Designing a nanobody against a Streptomyces CdiI protein

The target is a CdiI immunity protein domain-containing protein from Streptomyces.

Target sequence: MDTNGTTPVADLLHWRGELPSLIKDAYAAETPAFLTRAHAAAATSKLLTGRARPDELTDWAQAVEFLEDLDFEAGQVDLLTQFLIEISTPELFEPITVELCRRWHHRLTRPTLPSSLEG

Starting nanobody, numbered sequentially: EVQLVESGGGLVQPGGSLRLSCAASGFTVSSSLGSWVRQAPGKGLEWVAVILGRGGSTDYVDSVKGRFTISRDNAKKSLYLQMNSLRAEDTAVYYCARRVRNPSSGGGSELVRGQGTLVTVSS

The predicted pose of the binder on its target:
């Protein structure tokens, strides 16, 4: 089972369980974090399917930005940085709503142009 | 309590440069995210630049890409914004912002920003 990586950081990024426990274990582990479009899309999907509240999505995003040595999927730094800031900081951007999450889920799951096609 | 103090603003002609600084004081756990936001007269806040991670992954709003550079000095707990090729539309109060974990609030976090520093770009 390819997704059964069991590091505490991986469990937080995949949101495999309740956030308080996931955060406690991930921060105790202090291992590097690698955020992908798939992680972000799955988090928005959790809200869209009623499995997480808006405040929980914000809590998840804030927990991710506190992870040690956070890095991003190659080619996705701009997208994932913007995602984290908007979701973690609704007081400066916009409230976390189903409509916001629909827009983000679409952006995160939309095929991107390969670099070779752009140039 | 964490305090952020911005400095380096002023009056500059179009095409000019300014370097903004942000000094943090107080002892809290903070995220690896540092940012500059700005508010033009009569407008809402706009994110300008962000730096994330200790290695410094950066991103910018499109209107400043290639002209502004965010950087940090972790030893001095300082955040910087180098602004080159300034334009009239860059006129705004600039704030640095950081998210900090506040142990006394039950493990929650809050966004902290300072009072801001005014940048005026005018002939």
């Amino acid at each position: 089972m390819d997704t059964n990586g069991t590091t505490p950081v991986a469990d937080l990024l995949h949101w495999r369980g309740e956030l308080p426990s996931l955060i406690k274990d991930a921060y105790a582990a202090e291992t590097p974090a690698f955020l992908t479009r798939a992680h972000a899309a799955a988090a928005t999907s959790k809200l869209l399917t009623g499995r997480a509240r808006p405040d929980e999505l914000t809590d998840w995003a804030q927990a991710v930005e506190f992870l040690e040595d956070l890095d991003f999927e190659a080619g996705q730094v701009d997208l994932l940085t913007q995602f984290l800031i908007e979701i973690s900081t609704p007081e400066l951007f916009e409230p976390i709503t189903v409509e916001l999450c629909r827009r983000w889920h679409h952006r995160l799951t939309r095929p991107t142009l390969p670099s070779s096609l752009e140039g | 309590e964490v305090q952020l103090v911005e400095s380096g603003g002023g009056l500059v002609q179009p095409g000019g440069s300014l370097r903004l600084s942000c000094a943090a004081s107080g002892f809290t756990v903070s995220s690896s995210l540092g940012s500059w936001v700005r508010q033009a007269p009569g407008k809402g806040l706009e994110w300008v630049a962000v730096i994330l991670g200790r290695g410094g992954s950066t991103d910018y709003v499109d209107s400043v890409k290639g002209r502004f550079t965010i950087s940090r000095d972790n030893a001095k707990k300082s955040l910087y914004l180098q602004m080159n090729s300034l334009r009239a539309e860059d006129t705004a109060v600039y704030y640095c912002a950081r998210r900090v974990r506040n142990p006394s609030s039950g493990g929650g976090s809050e966004l902290v920003r300072g009072q801001g520093t005014l940048v005026t770009v005018s002939s």

Every structure and outcome here is a computed prediction, not a laboratory measurement.

What do S31I, R99H and R101F do to the starting nanobody? Predicted binding is about the same, so the start remains the incumbent. In CDR3, H99 loses arginine's salt bridges to target E65 and E91, while F101 trades a hydrogen bond to target Y27 for added packing against I23 and A63. In CDR1, I31 only grazes target F66. Gains and losses may cancel.

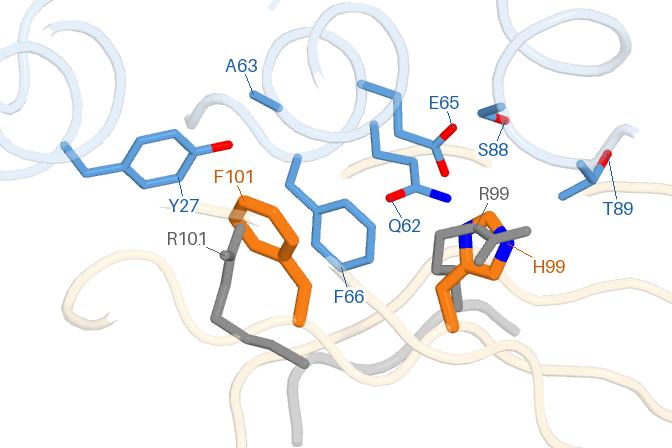
R99H and R101F near target Y27, E65 and F66, with old side chains gray, new ones orange and target residues blue. Dashes in these pictures mark polar contacts in a single prediction; the discussion ignores those that don't recur across predictions.

How does a mutant with L33S, V50T and G107F fare? It ranks far better and becomes the incumbent. In CDR1, L33 rested against target E65 and I85, whereas S33 hydrogen-bonds to E65. A hydroxyl plausibly suits that carboxylate better, although no mutation is tested alone. T50 in CDR2 keeps valine's contact with target I85, and F107 in CDR3 brushes target D59.

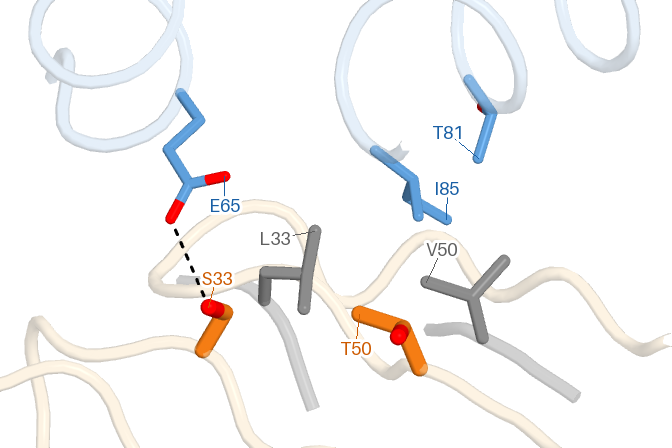
L33S and V50T beside target E65, T81 and I85.

What follows from S57Q in CDR2? Computed binding goes up, and the mutation is kept. Serine lay against target T81. Glutamine keeps that contact, adds target F72 and hydrogen-bonds to the L70 backbone, probably thanks to its longer reach. The backbone of binder G53 also gains a hydrogen bond to target E65.

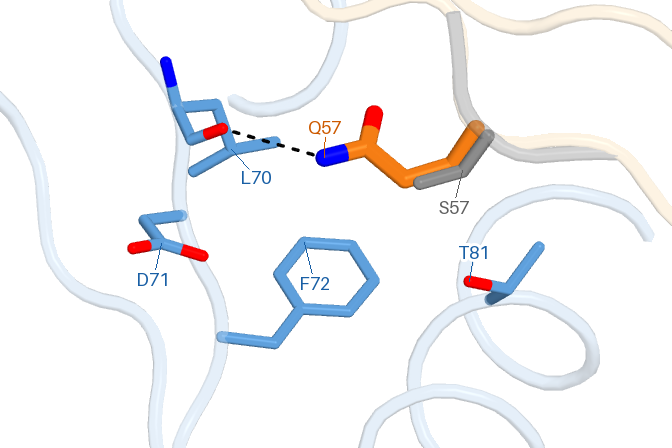
S57Q beside target L70, F72 and T81.

Where do L52A, R99K and G108Y leave the design? This mutant is expected to be a far weaker binder and is dropped. In the incumbent, L52 in CDR2 nestles against target T81, L84 and I85, R99 pairs with target E91, and G108 skims target Q62. The mutant cannot be placed reliably, so lost hydrophobic packing at position 52 is only a possible explanation.

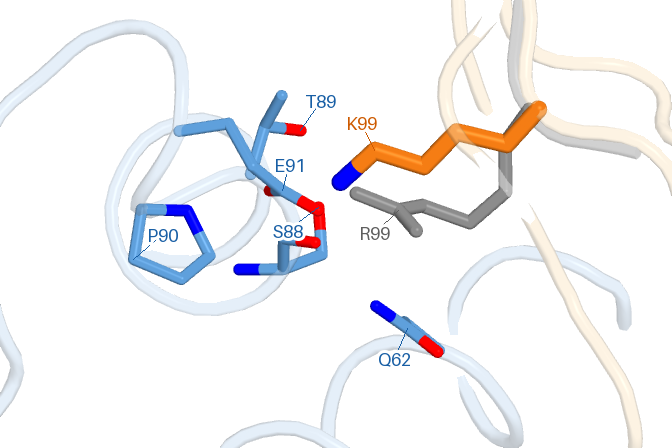
R99K, overlaid on the incumbent's pose, near target Q62, S88 and E91.

Does S32K in CDR1 help or hurt? Predicted binding is weaker, so serine stays. Lysine forms a salt bridge with target E68 but gives up serine's packing against F66. Binder R54 already pairs with E68, so another positive charge there may not repay the loss.

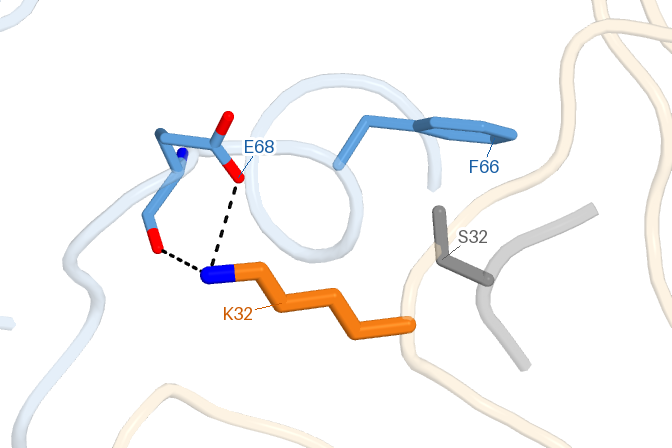
S32K beside target F66 and E68.

What about R54Y, R99Y and G108D together? The mutant ranks far worse and is discarded. Both tyrosines touch the target, but the arginines' salt bridges to target E68 and E91 disappear, and D108 finds no lasting partner. Removing positive charge while adding negative charge probably suits this acidic surface poorly.

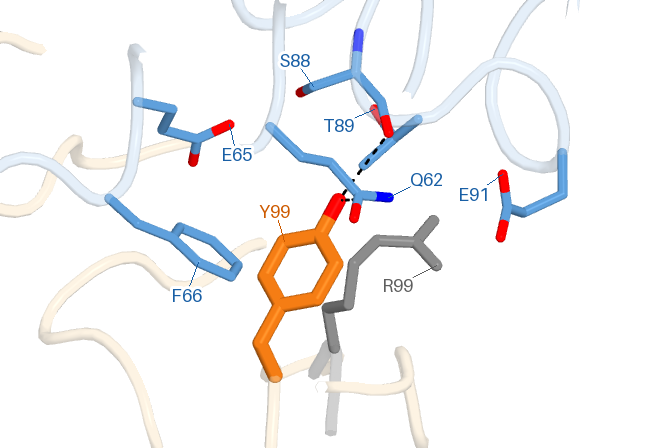
R99Y among target Q62, F66, S88 and E91.

What happens with L52R alone? Computed binding goes down sharply, and leucine is retained. Arginine meets target F72 instead of T81, L84 and I85. The nanobody shifts, and its T50 loses target I85 too. A long, charged side chain appears ill suited to this largely nonpolar patch, even on an acidic target.

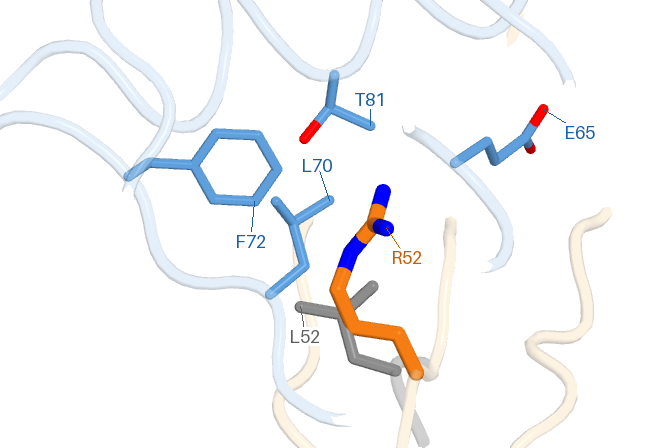
L52R, with the incumbent overlaid on the new pose, near target E65, F72 and T81.

How do T50V, G106P and G108S compare with the incumbent? The mutant is predicted to bind far worse and is set aside. V50 still contacts target I85, P106 grazes target I23 and Y27, and S108 makes no steady contact. The pose moves, and binder G53 loses its hydrogen bond to target E65. Other contacts form, however, so the size of the drop is unexplained.

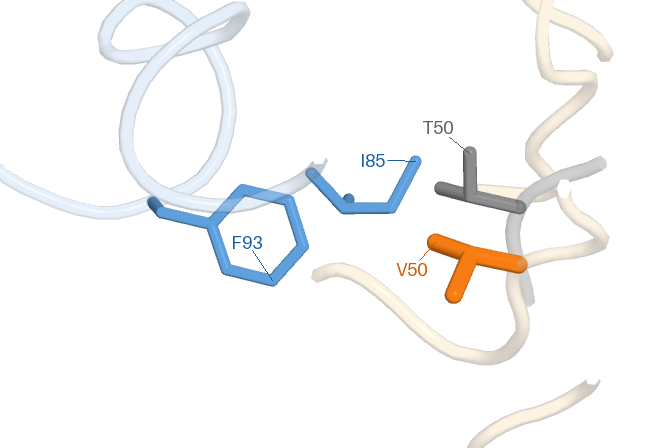
T50V beside target I85 and F93.

What comes of L52M, D59W and G106W? Predicted binding is far weaker, and the incumbent stands. M52 gains target E65 but loses L84. W59 in CDR2 packs against target T81, Q82 and I85, which aspartate only skimmed, and W106 newly reaches target P20 and K24. The added contacts do not rescue the mutant; a poorer fit at position 52 may contribute.

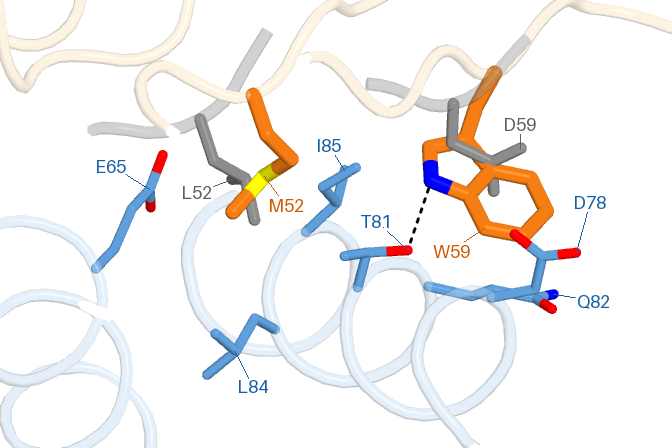
L52M and D59W near target T81, Q82, L84 and I85.

And T50I, D59L and G106M? This mutant ranks far worse, and none of its mutations is kept. I50 stays on target I85, L59 settles on T81 and M106 reaches P20. Meanwhile binder L52 loses target L84, and binder G53 loses its bond to target E65. Extra bulk in CDR2 might disturb the neighboring packing.

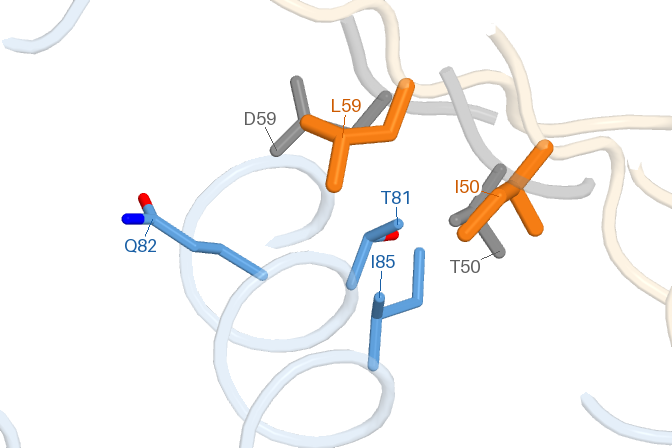
T50I and D59L beside target T81, Q82 and I85.

What is the effect of G55K and Q57Y in CDR2? The mutant is expected to be a stronger binder and takes over as incumbent. Where glycine hardly met target L70, K55 packs against it and forms salt bridges with D69 and D71. Y57 preserves glutamine's contacts, adding a hydrogen bond to target D71 and packing against V77. Either mutation or both may help. Binder G53 loses its bond to target E65 here too, so that bond seems dispensable.

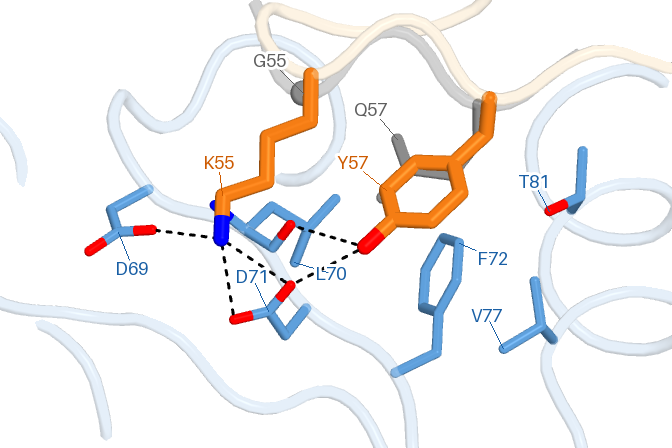
G55K and Q57Y among target D69, L70, D71, F72 and V77.

How does the design respond to S35V and L52V? Computed binding goes down steeply, so neither is adopted. V35 in CDR1 gains target I85, but V52 touches only target F72 and T81, apparently too short to reach L84 and I85. The salt bridges from binder R54 to target E68 and from binder K55 to target D69 also vanish, although R54 picks up D69.

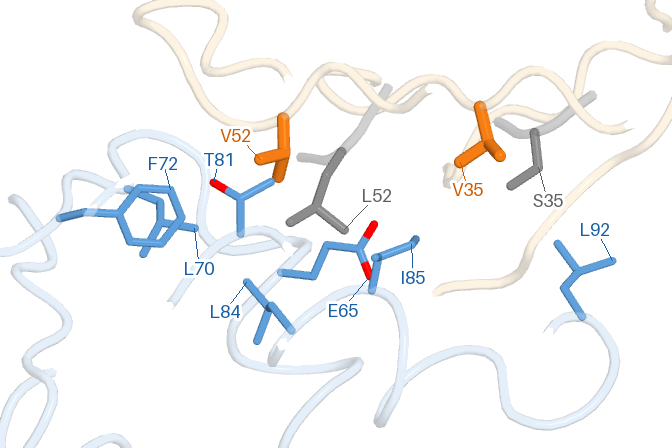
S35V and L52V near target F72, T81, L84 and I85.

What does V100I in CDR3 change? The mutant ranks about level with the incumbent, which stays. Neither side chain holds a steady contact with the target, which likely explains the tie.

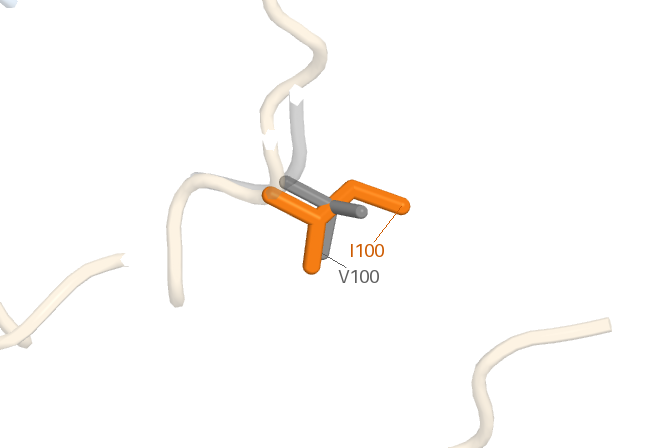
V100I, with no target residue close enough to draw.

Where does Y57R with S109I rank? It ranks far worse and is not carried forward. R57 forms a salt bridge with target D71 but loses V77, T81 and the bond to the L70 backbone. I109 in CDR3 exchanges a hydrogen bond to target Q62 for packing against Y27 and F66. Binder S33, L52 and R54 also lose interactions, suggesting a wider disturbance.

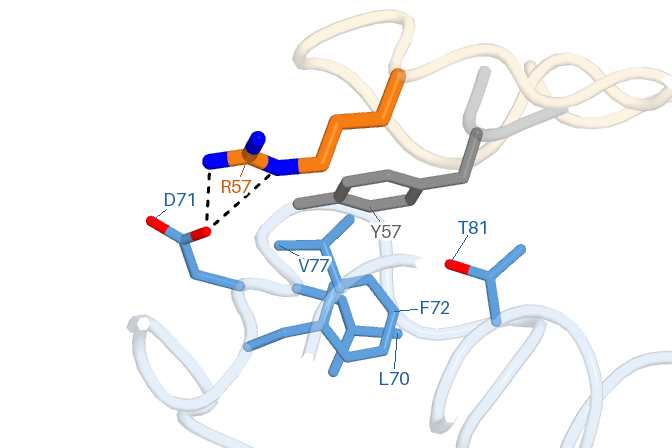
Y57R in the double mutant, beside target L70, D71, V77 and T81.

What does Y57R do by itself? It is predicted to bind worse, so tyrosine stays. Arginine pairs with target D71 and keeps F72 and V77, but loses T81 and the L70 backbone bond, which apparently outweigh the new salt bridge. The milder drop suggests that S109I added harm in the previous mutant.

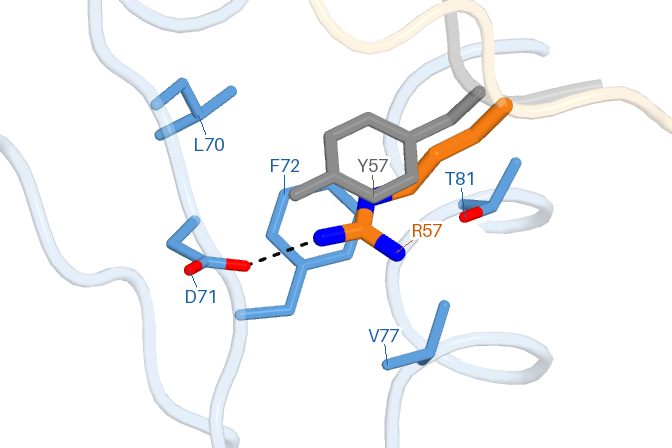
Y57R alone, beside target L70, D71, F72 and T81.

The best design carries L33S, V50T, G55K, S57Y and G107F. It is predicted to bind far better than the start, with a confidently modelled interface.

Final sequence: EVQLVESGGGLVQPGGSLRLSCAASGFTVSSSSGSWVRQAPGKGLEWVATILGRKGYTDYVDSVKGRFTISRDNAKKSLYLQMNSLRAEDTAVYYCARRVRNPSSGFGSELVRGQGTLVTVSS

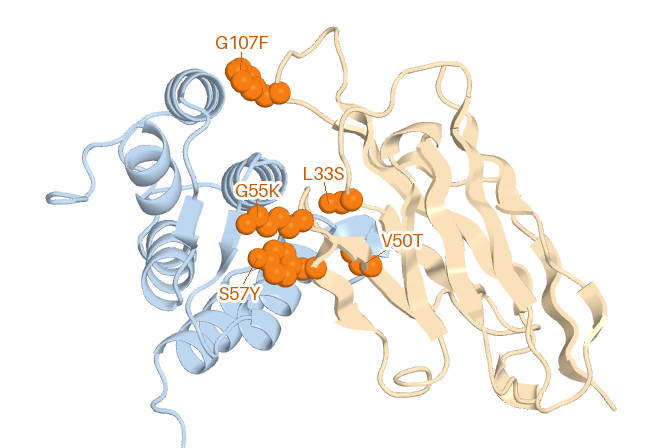
The final complex, with the target pale blue, the nanobody pale orange and the side chains that differ from the start as orange spheres.

Against this target, the predictions favor a CDR2 that combines close packing with well-placed positive charge. Leucine at binder position 52 covers target T81, L84 and I85, and every mutant replacing it ranks far worse. Tyrosine at 57 lies against target F72, V77 and T81 while hydrogen-bonding to D71 and the L70 backbone. Binder R54 and K55 complement target E68, D69 and D71. Small hydroxyl-bearing residues are favored at 33 and 50, facing target E65 and I85, though that evidence comes from combined mutations.

In CDR3, R99 pairs with target E91, F107 packs against target P20 and I23, and S109 hydrogen-bonds to target Q62. Framework V37 and W47 cover target L92 and F93. The predictions disfavor lysine at 32 and arginine at 52 or 57, so positive charge should not come at the expense of existing packing. They also disfavor the combinations that remove the arginines at 54 and 99 together or put a bulky hydrophobic residue at 59.